Fitting a minibinder to the loops of BsaA

A phenylalanine, carried on a loop between a leucine and a glycine, was the most distinctive residue of this site. It belonged to the target, the glutathione peroxidase homolog BsaA from Staphylococcus epidermidis, and it faced a 79-residue minibinder. Nothing was tested at the bench, so all structures and effects on binding were computed predictions.

The target sequence was: MSIYDIAVENYDGSTYLLKRYKGKVLIIVNTATNCTLNDQFNKLEMLYKKYHKYGLEILSFPCNDFNNQEPGLIKDIYRVYKYKFGITFPIHAKINVNGEHEHPLYTLLKCKQPGLFGSQIKWNFTKFVVDQQGNIVKRFLPCDNPNQMEKLIRQLLK

The starting binder was: GKEFTVSSKQVVEMLEKFGFPKDVIERFKKSKGTLTLKQIKDLAGSASKEAIFDLMMALIEASGQNNPDTVNQVHKVLQ

In silico complex, binder last:
């Protein structure tokens, strides 16, 4: 199964296939506004601003799986992303990343980049990098600063 | 919140479960008593950040301490 065959839902309920991003480098991240790692929103936005014109997309997926740190309705969450954190990259509908109701995107990501001691997503701000051919090439830990991805992003974009 | 600690015995059990190298496990066996997350990172030596993160998350989960304050300690130690 290719990542490009997976459908995702935008914050507004509209759906699309990830194949629209064919030829782009992707960062896919599960996010939460009430997490102490939320300073990563600003750092992700800085990467987006710097590299979007060269073919980087950042796909954020609000997720409440970890200690209820993304509660509430998506329209309220979207407002926090936009106006508190200044996010300009795509914001999607809330999803589950583990368990019976996990989104098929995360089933694929975890299969291709399982980590060392199991595939489960362990916390908010787990990041996956996808190359221009749709290969899931690396999984970054919640505690990995987004700037640590910059070298890989530059390598993949060239 | 209170600094997370765990017995060296519990760390050894988890390291064995995860298949860490024997030299790493022996360092923890020589340490007695309780360990902080910082001490666990230091004793793990050259083990990858990913392996240490998974170890720490497993230890806090096994201790019933998987909460935001304790998880923040893991992130802080590994930054």
């Amino acid at each position: 199964m290719s990542i490009y065959d997976i459908a995702v839902e935008n914050y507004d309920g509209s759906t699309y296939l990830l194949k629209r991003y064919k030829g782009k480098v992707l960062i896919i991240v599960n996010t939460a506004t009430n997490c102490t790692l939320n300073d990563q929103f600003n750092k992700l936005e800085m990467l987006y601003k710097k590299y979007h014109k060269y073919g980087l997309e950042i796909l954020s997926f609000p997720c409440n799986d970890f200690n209820n740190q993304e509660p509430g309705l998506i329209k309220d969450i979207y407002r926090v992303y936009k106006y508190k954190f200044g996010i300009t990259f795509p914001i999607h509908a809330k999803i589950n990343v583990n368990g019976e109701h996990e989104h098929p995107l995360y089933t694929l990501l975890k299969c291709k980049q399982p980590g060392l001691f199991g595939s489960q997503i362990k916390w908010n701000f787990t990041k996956f990098v996808v190359d221009q051919q749709g290969n899931i090439v690396k999984r970054f830990l919640p505690c990995d600063n987004p700037n640590q991805m910059e070298k890989l992003i530059r390598q993949l974009l060239k | 919140g209170k600094e997370f600690t765990v017995s060296s015995k519990q760390v050894v059990e988890m390291l064995e479960k995860f298949g860490f190298p024997k030299d790493v496990i022996e360092r923890f066996k020589k340490s007695k008593g309780t360990l902080t997350l910082k001490q666990i990172k230091d004793l793990a030596g050259s083990a990858s950040k990913e392996a240490i993160f998974d170890l720490m998350m497993a230890l806090i989960e096994a201790s019933g301490q998987n909460n935001p304050d304790t998880v923040n300690q893991v992130h802080k130690v590994l930054q």

That phenylalanine, target Phe117, lay against binder Phe18, Phe20, Ala51 and Asp54. On the binder's fourth helix, Lys49 and Asp54 formed salt bridges with target Asp144 and Lys122, respectively, while Phe53 rested on target Lys122, Leu141 and Pro142. On the fifth helix, Val71 met target Trp123, and His75 met target Leu37, Pro142 and Cys143. Each mutant was compared with the working design, meaning the best binder up to that point.

The first mutant changed alanine 51 to isoleucine and methionine 57 to tyrosine, and was predicted to be harmless. On the fourth helix, Ile51 touched target Leu116 instead of Phe117, and Tyr57 hydrogen-bonded to the backbone of target Lys122. Binder Asp54 lost its bond to the backbone of target Phe117, so gains and losses may have cancelled. The starting design stayed.

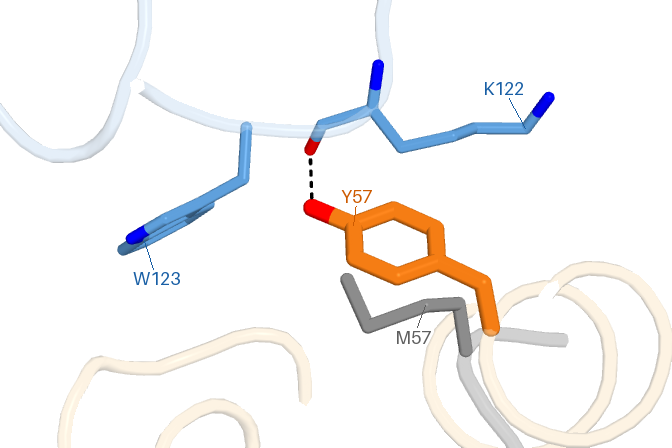
Methionine 57 to tyrosine is shown with the old side chain gray, the new one orange, and target Lys122 and Trp123 blue. Dashes in these pictures mark polar contacts in a single prediction; the text goes by what most predictions agree on, which may be fewer bonds.

Next came asparagine 66 to phenylalanine, valine 71 to leucine and asparagine 72 to leucine. Computed binding went down steeply, and the binder could not be placed reliably. Asn72 had hydrogen-bonded to target Thr36, which a leucine side chain cannot do, and the other substitutions may have crowded target Trp123.

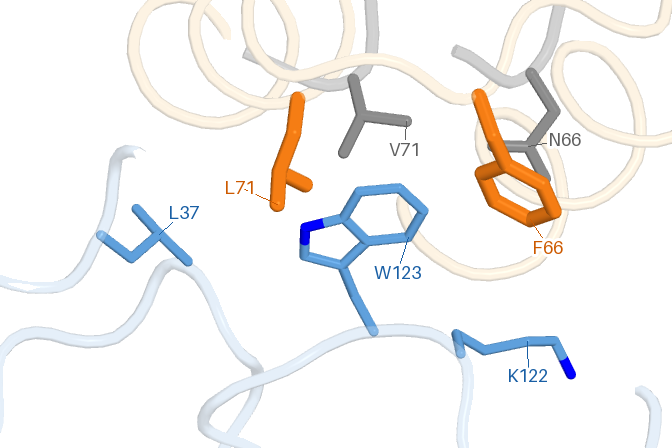
Asparagine 66 to phenylalanine and valine 71 to leucine appear with target Leu37, Lys122 and Trp123.

Phenylalanine 18 to alanine, with aspartate 54 to glutamate, was predicted to be tolerated but was not kept. The longer Glu54 retained the salt bridge to target Lys122 and reached target Gly115 and Leu116. Ala18, on the first helix, still touched target Phe117, as binder Met14 and Leu55 now did, perhaps making up for the missing ring.

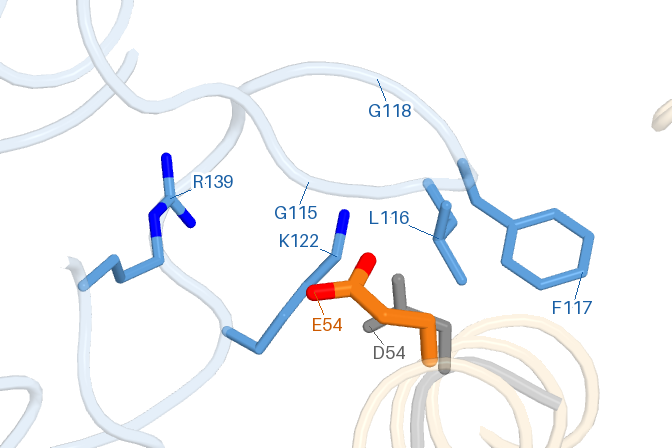
Aspartate 54 to glutamate is drawn beside target Gly115, Leu116, Phe117 and Lys122.

Changing proline 68 to tyrosine and valine 71 to glutamine was predicted to be severely damaging. These fifth-helix residues had rested on target Asn67 and Trp123, respectively, and no dependable arrangement emerged without them. A bulky ring and a polar amide plausibly fitted poorly where compact, nonpolar side chains had been.

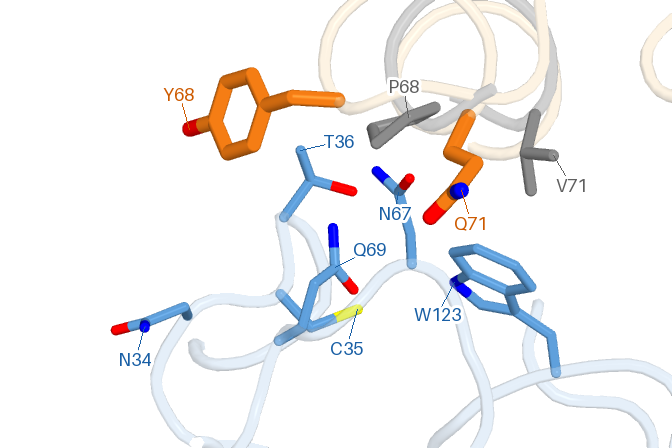
Proline 68 to tyrosine and valine 71 to glutamine appear with target Thr36, Asn67, Gln69 and Trp123.

With glutamate 50 to tyrosine and phenylalanine 53 to aspartate, computed binding went far down, leaving the binder's position uncertain. Glu50 had touched target Leu116 and Leu141, while Phe53 had covered target Leu141 and Pro142. Burying a charge against such greasy residues was probably costly, although the tyrosine may also have contributed.

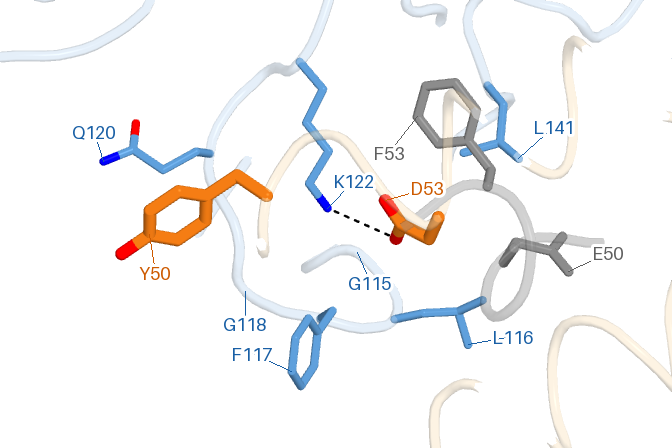
Glutamate 50 to tyrosine and phenylalanine 53 to aspartate are shown with target Leu116, Phe117, Lys122 and Leu141.

Serine 48 to isoleucine, valine 71 to leucine and histidine 75 to methionine were predicted to be harmful. Ile48, in a binder loop, settled on target Leu116, and both Leu71 and Met75 touched target Trp123. However, target Phe117 lost its contact with binder Phe20 and its hydrogen bond to binder Asp54, which may have outweighed the added packing.

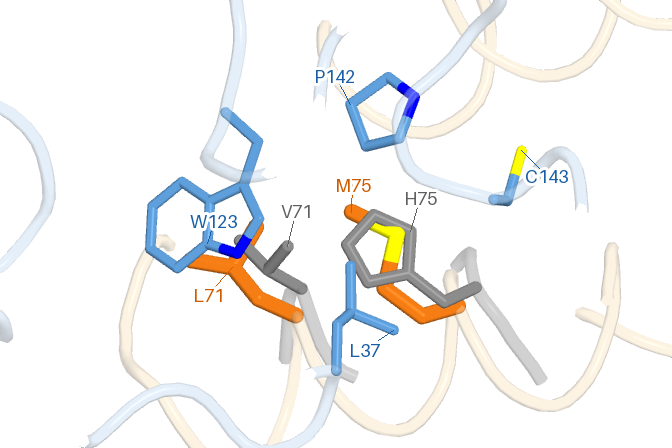
Histidine 75 to methionine and valine 71 to leucine appear with target Leu37, Trp123, Pro142 and Cys143.

Lysine 49 to asparagine and methionine 57 to serine were together predicted to be very harmful, and gave no trustworthy complex. Asparagine lacked the charge that had paired with target Asp144, and serine removed much of a nonpolar side chain on the fourth helix. Met57 had only grazed target Lys122, so its contacts offered little explanation.

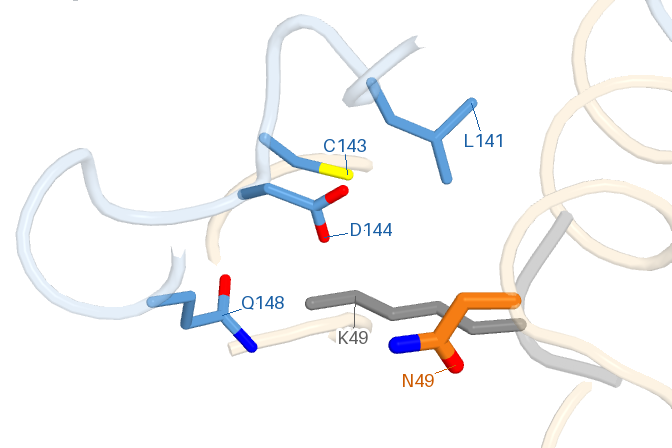
Lysine 49 to asparagine is drawn with target Leu141, Cys143, Asp144 and Gln148.

Threonine 5 to valine, with aspartate 54 to glutamate, was predicted to be helpful, and this mutant became the working design. Glu54 gave up the salt bridge to target Lys122, lay along target Gly115, Leu116 and Phe117, and hydrogen-bonded to the backbones of Leu116 and Phe117. Its extra reach seemed to suit that loop. Val5 had no stable contact with the target, but an indirect contribution remained possible.

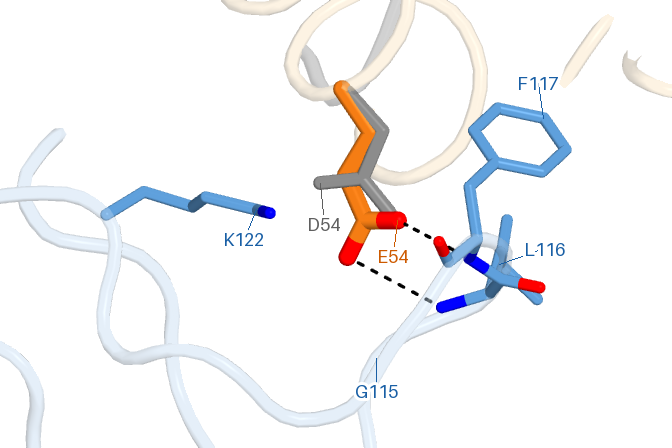
Aspartate 54 to glutamate appears against target Gly115, Leu116, Phe117 and Lys122.

Phenylalanine 53 to glutamate and valine 71 to alanine sent computed binding sharply down, with no reliable placement. Again an acid replaced the ring that had covered target Leu141 and Pro142, while alanine offered less surface to target Trp123. Both helices probably lost nonpolar support.

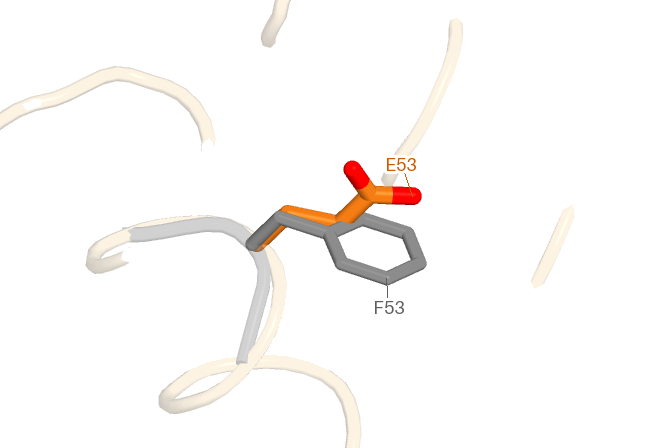
Phenylalanine 53 to glutamate is shown with the earlier binder superimposed on the mutant's pose.

Lysine 49 to asparagine, now with histidine 75 to valine, was predicted to be harmless and was not adopted. Val75 kept the contacts with target Leu37 and Cys143, while Asn49 lost the salt bridge to target Asp144. That bridge therefore looked dispensable here, casting suspicion on Ser57 in the earlier Asn49 mutant.

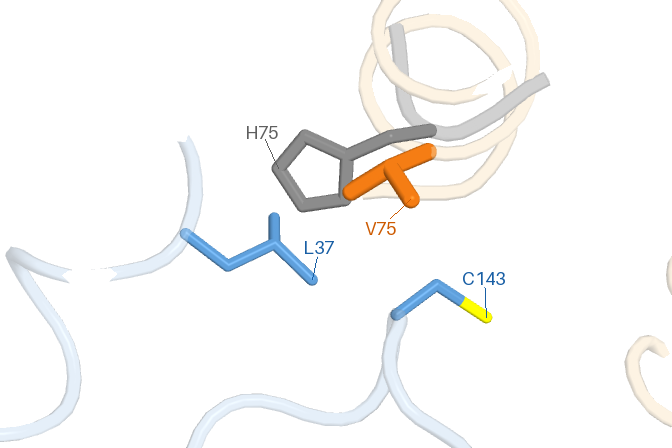
Histidine 75 to valine is drawn beside target Leu37 and Cys143.

Alanine 51 to tryptophan and asparagine 67 to leucine were predicted to be damaging. Trp51 leaned on target Leu116, and binder Glu54 lost its hold on target Gly115 and Leu116, pairing with target Lys122 instead. The large ring may have displaced the glutamate. Binder Leu67, in a loop, still only brushed the target.

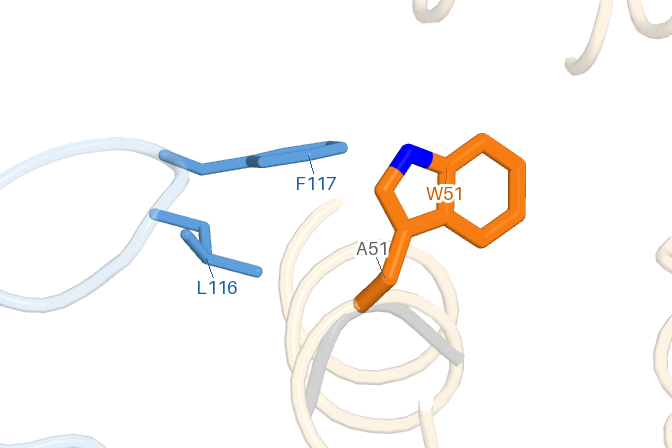
Alanine 51 to tryptophan appears with target Leu116 and Phe117.

After phenylalanine 18 to methionine and glutamate 54 to aspartate, computed binding stayed about level, and the working design stood. Met18 preserved the nonpolar contact with target Phe117. Asp54 reached less of the loop but recovered the salt bridge to target Lys122, possibly an even trade.

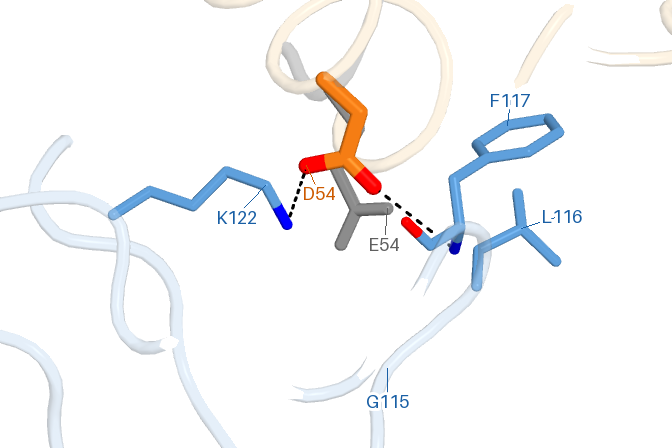
Glutamate 54 to aspartate is shown with target Gly115, Leu116, Phe117 and Lys122.

Glutamate 54 to lysine, together with proline 68 to histidine, was predicted to be severely damaging, and the binder found no convincing position on the target. Glu54 had bonded to the backbones of target Leu116 and Phe117. A lysine side chain cannot accept such hydrogen bonds, and its positive charge may have been repelled by target Lys122. His68 may also have disturbed the contact that proline had made with target Asn67.

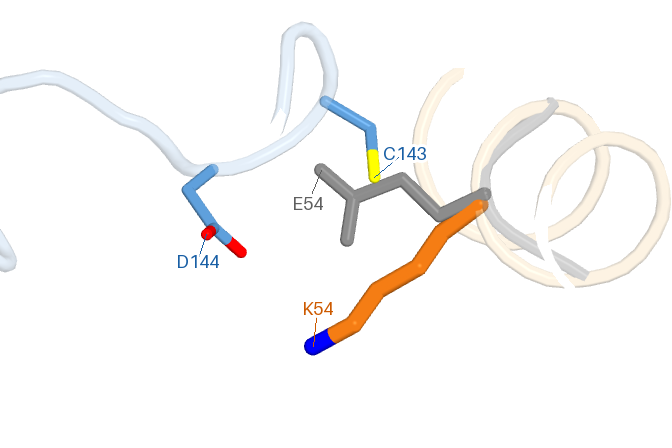
Glutamate 54 to lysine appears with target Cys143 and Asp144, with the earlier binder overlaid on the mutant's pose.

A mutant combining phenylalanine 28 to isoleucine, glutamate 61 to glycine and serine 63 to glutamine was predicted to be harmful. None of these positions consistently touched the target, yet binder Glu54 withdrew from target Gly115 and Leu116. A smaller side chain in the second helix, or a flexible glycine in the fourth, may have loosened the supporting fold.

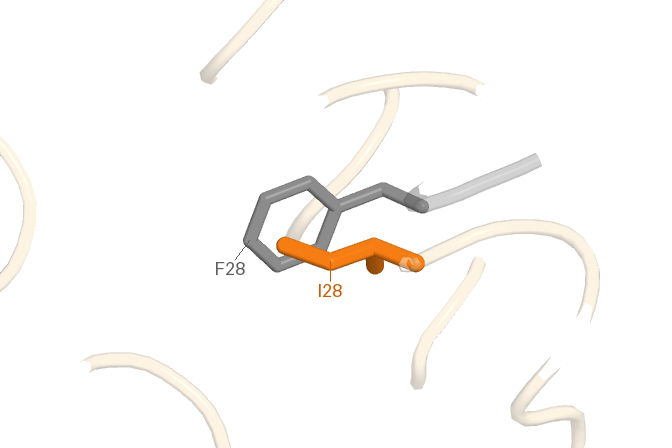
Phenylalanine 28 to isoleucine is shown, with no target residue near enough to draw.

Glutamate 54 to aspartate, isoleucine 60 to leucine and histidine 75 to phenylalanine were predicted to be highly advantageous, and all were carried forward. Phe75 kept target Leu37 and Cys143 and added Trp123 and Pro142, a nonpolar patch that plausibly suited its ring. Asp54 bridged to target Lys122 and bonded to the backbone of target Leu116, while Leu60 stayed off the interface. Phe75 offered the likeliest explanation, though it was not tested alone.

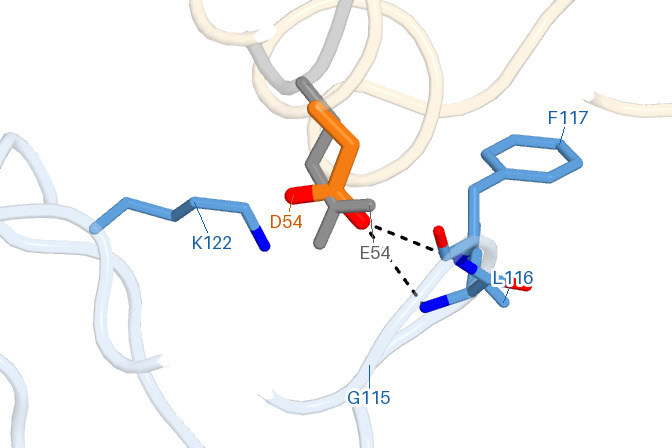
Glutamate 54 to aspartate appears beside target Gly115, Leu116, Phe117 and Lys122.

With methionine 57 to glutamine and phenylalanine 75 to isoleucine, computed binding went down greatly. Ile75 held target Leu37 and Cys143 but missed Trp123 and Pro142, suggesting that a branched chain could not span the patch. Gln57 also gave up most of the contact that Met57 now made with target Lys122.

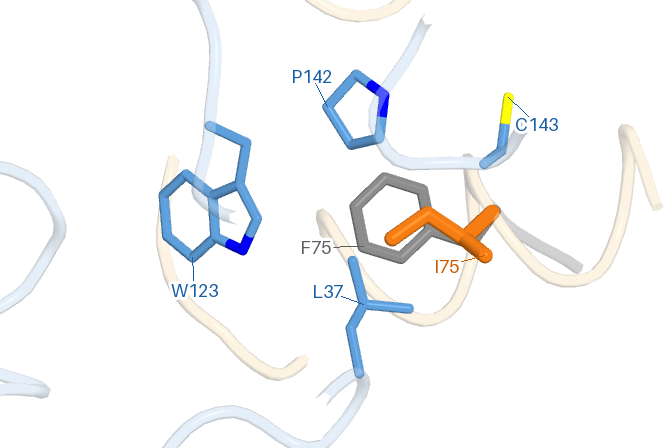
Phenylalanine 75 to isoleucine is drawn with target Leu37, Trp123, Pro142 and Cys143.

Proline 68 to alanine, with phenylalanine 75 to histidine, was predicted to be damaging. Ala68 only skimmed target Asn67 and Trp123, and binder Phe53 lost a contact with target Cys143. His75 touched the same residues as phenylalanine had, so any cost there may have come from its greater polarity.

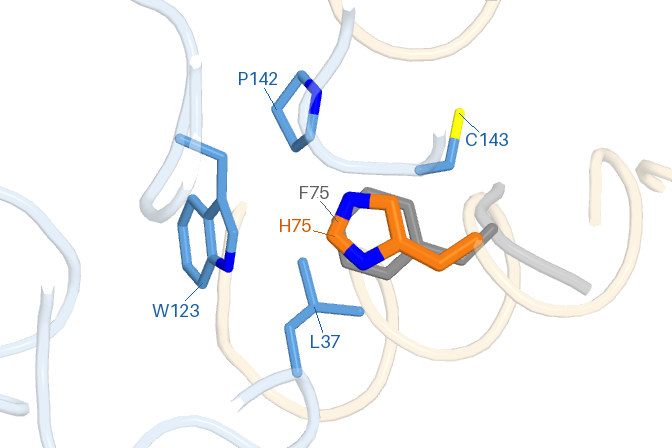
Phenylalanine 75 to histidine appears among target Leu37, Trp123, Pro142 and Cys143.

With alanine 47 to glutamine and aspartate 54 to glutamate, computed binding went up, and both entered the working design. Glu54 again exchanged the salt bridge for packing along target Gly115, Leu116 and Phe117, bonding to the backbones of Leu116 and Phe117. Gln47, in a binder loop, made no lasting contact, so its share was unclear.

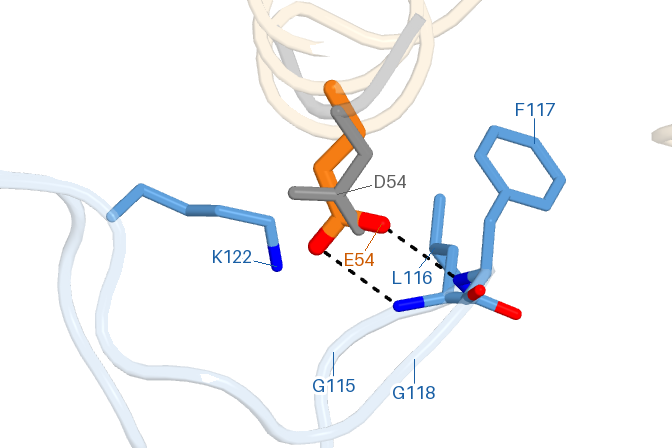
Aspartate 54 to glutamate is shown with target Gly115 through Gly118 and Lys122.

Glutamate 54 to aspartate, methionine 56 to tyrosine and proline 68 to serine were predicted to be tolerated, and were not retained. Asp54 kept the backbone bonds and bridged to target Lys122, while Tyr56 stayed clear of the target. Ser68 replaced proline's packing with a hydrogen bond to target Asn67, which may have compensated.

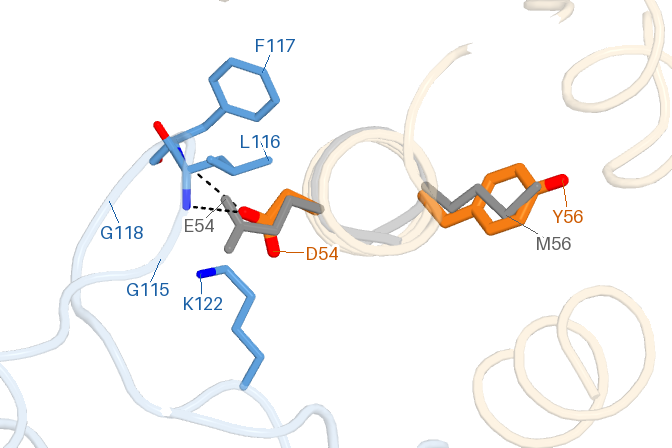
Glutamate 54 to aspartate and methionine 56 to tyrosine appear with target Gly115 through Gly118 and Lys122.

The best design overall carried threonine 5 to valine, alanine 47 to glutamine, aspartate 54 to glutamate, isoleucine 60 to leucine and histidine 75 to phenylalanine. Its computed binding was far above that of the start, and its interface was modelled with confidence.

Its sequence was: GKEFVVSSKQVVEMLEKFGFPKDVIERFKKSKGTLTLKQIKDLAGSQSKEAIFELMMALLEASGQNNPDTVNQVFKVLQ

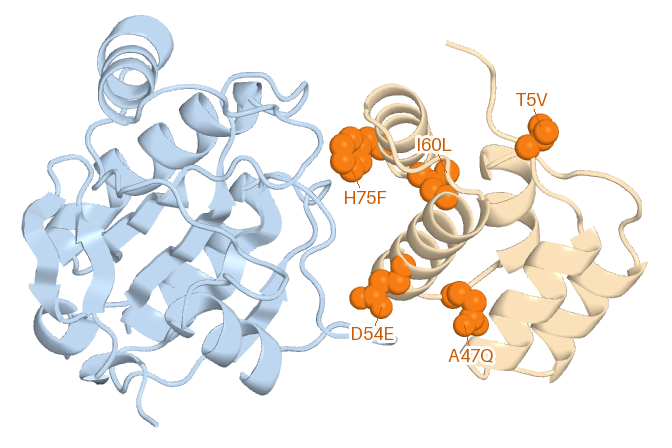
The whole final complex shows the target in pale blue and the binder in pale orange, with substituted side chains as orange spheres.

The predictions favored aromatic residues at binder positions 53 and 75, with Phe53 over target Lys122, Leu141, Pro142 and Cys143, and Phe75 spanning target Leu37, Trp123, Pro142 and Cys143. They favored an acid at position 54, facing the backbone of target Leu116 and Phe117. Glutamate covered more of that loop, though aspartate often served as well. The best design also kept binder Val71 against target Trp123, binder Met57 against target Lys122, and binder Asn72 bonded to target Thr36, while positions 18 and 49 appeared more forgiving.

The predictions disfavored mutants with an acid at binder position 53, lysine at 54, tryptophan at 51, serine or glutamine at 57, aromatic rings at 68, or replacements for Val71. Each of these came with other substitutions, so the individual warnings remained inferences.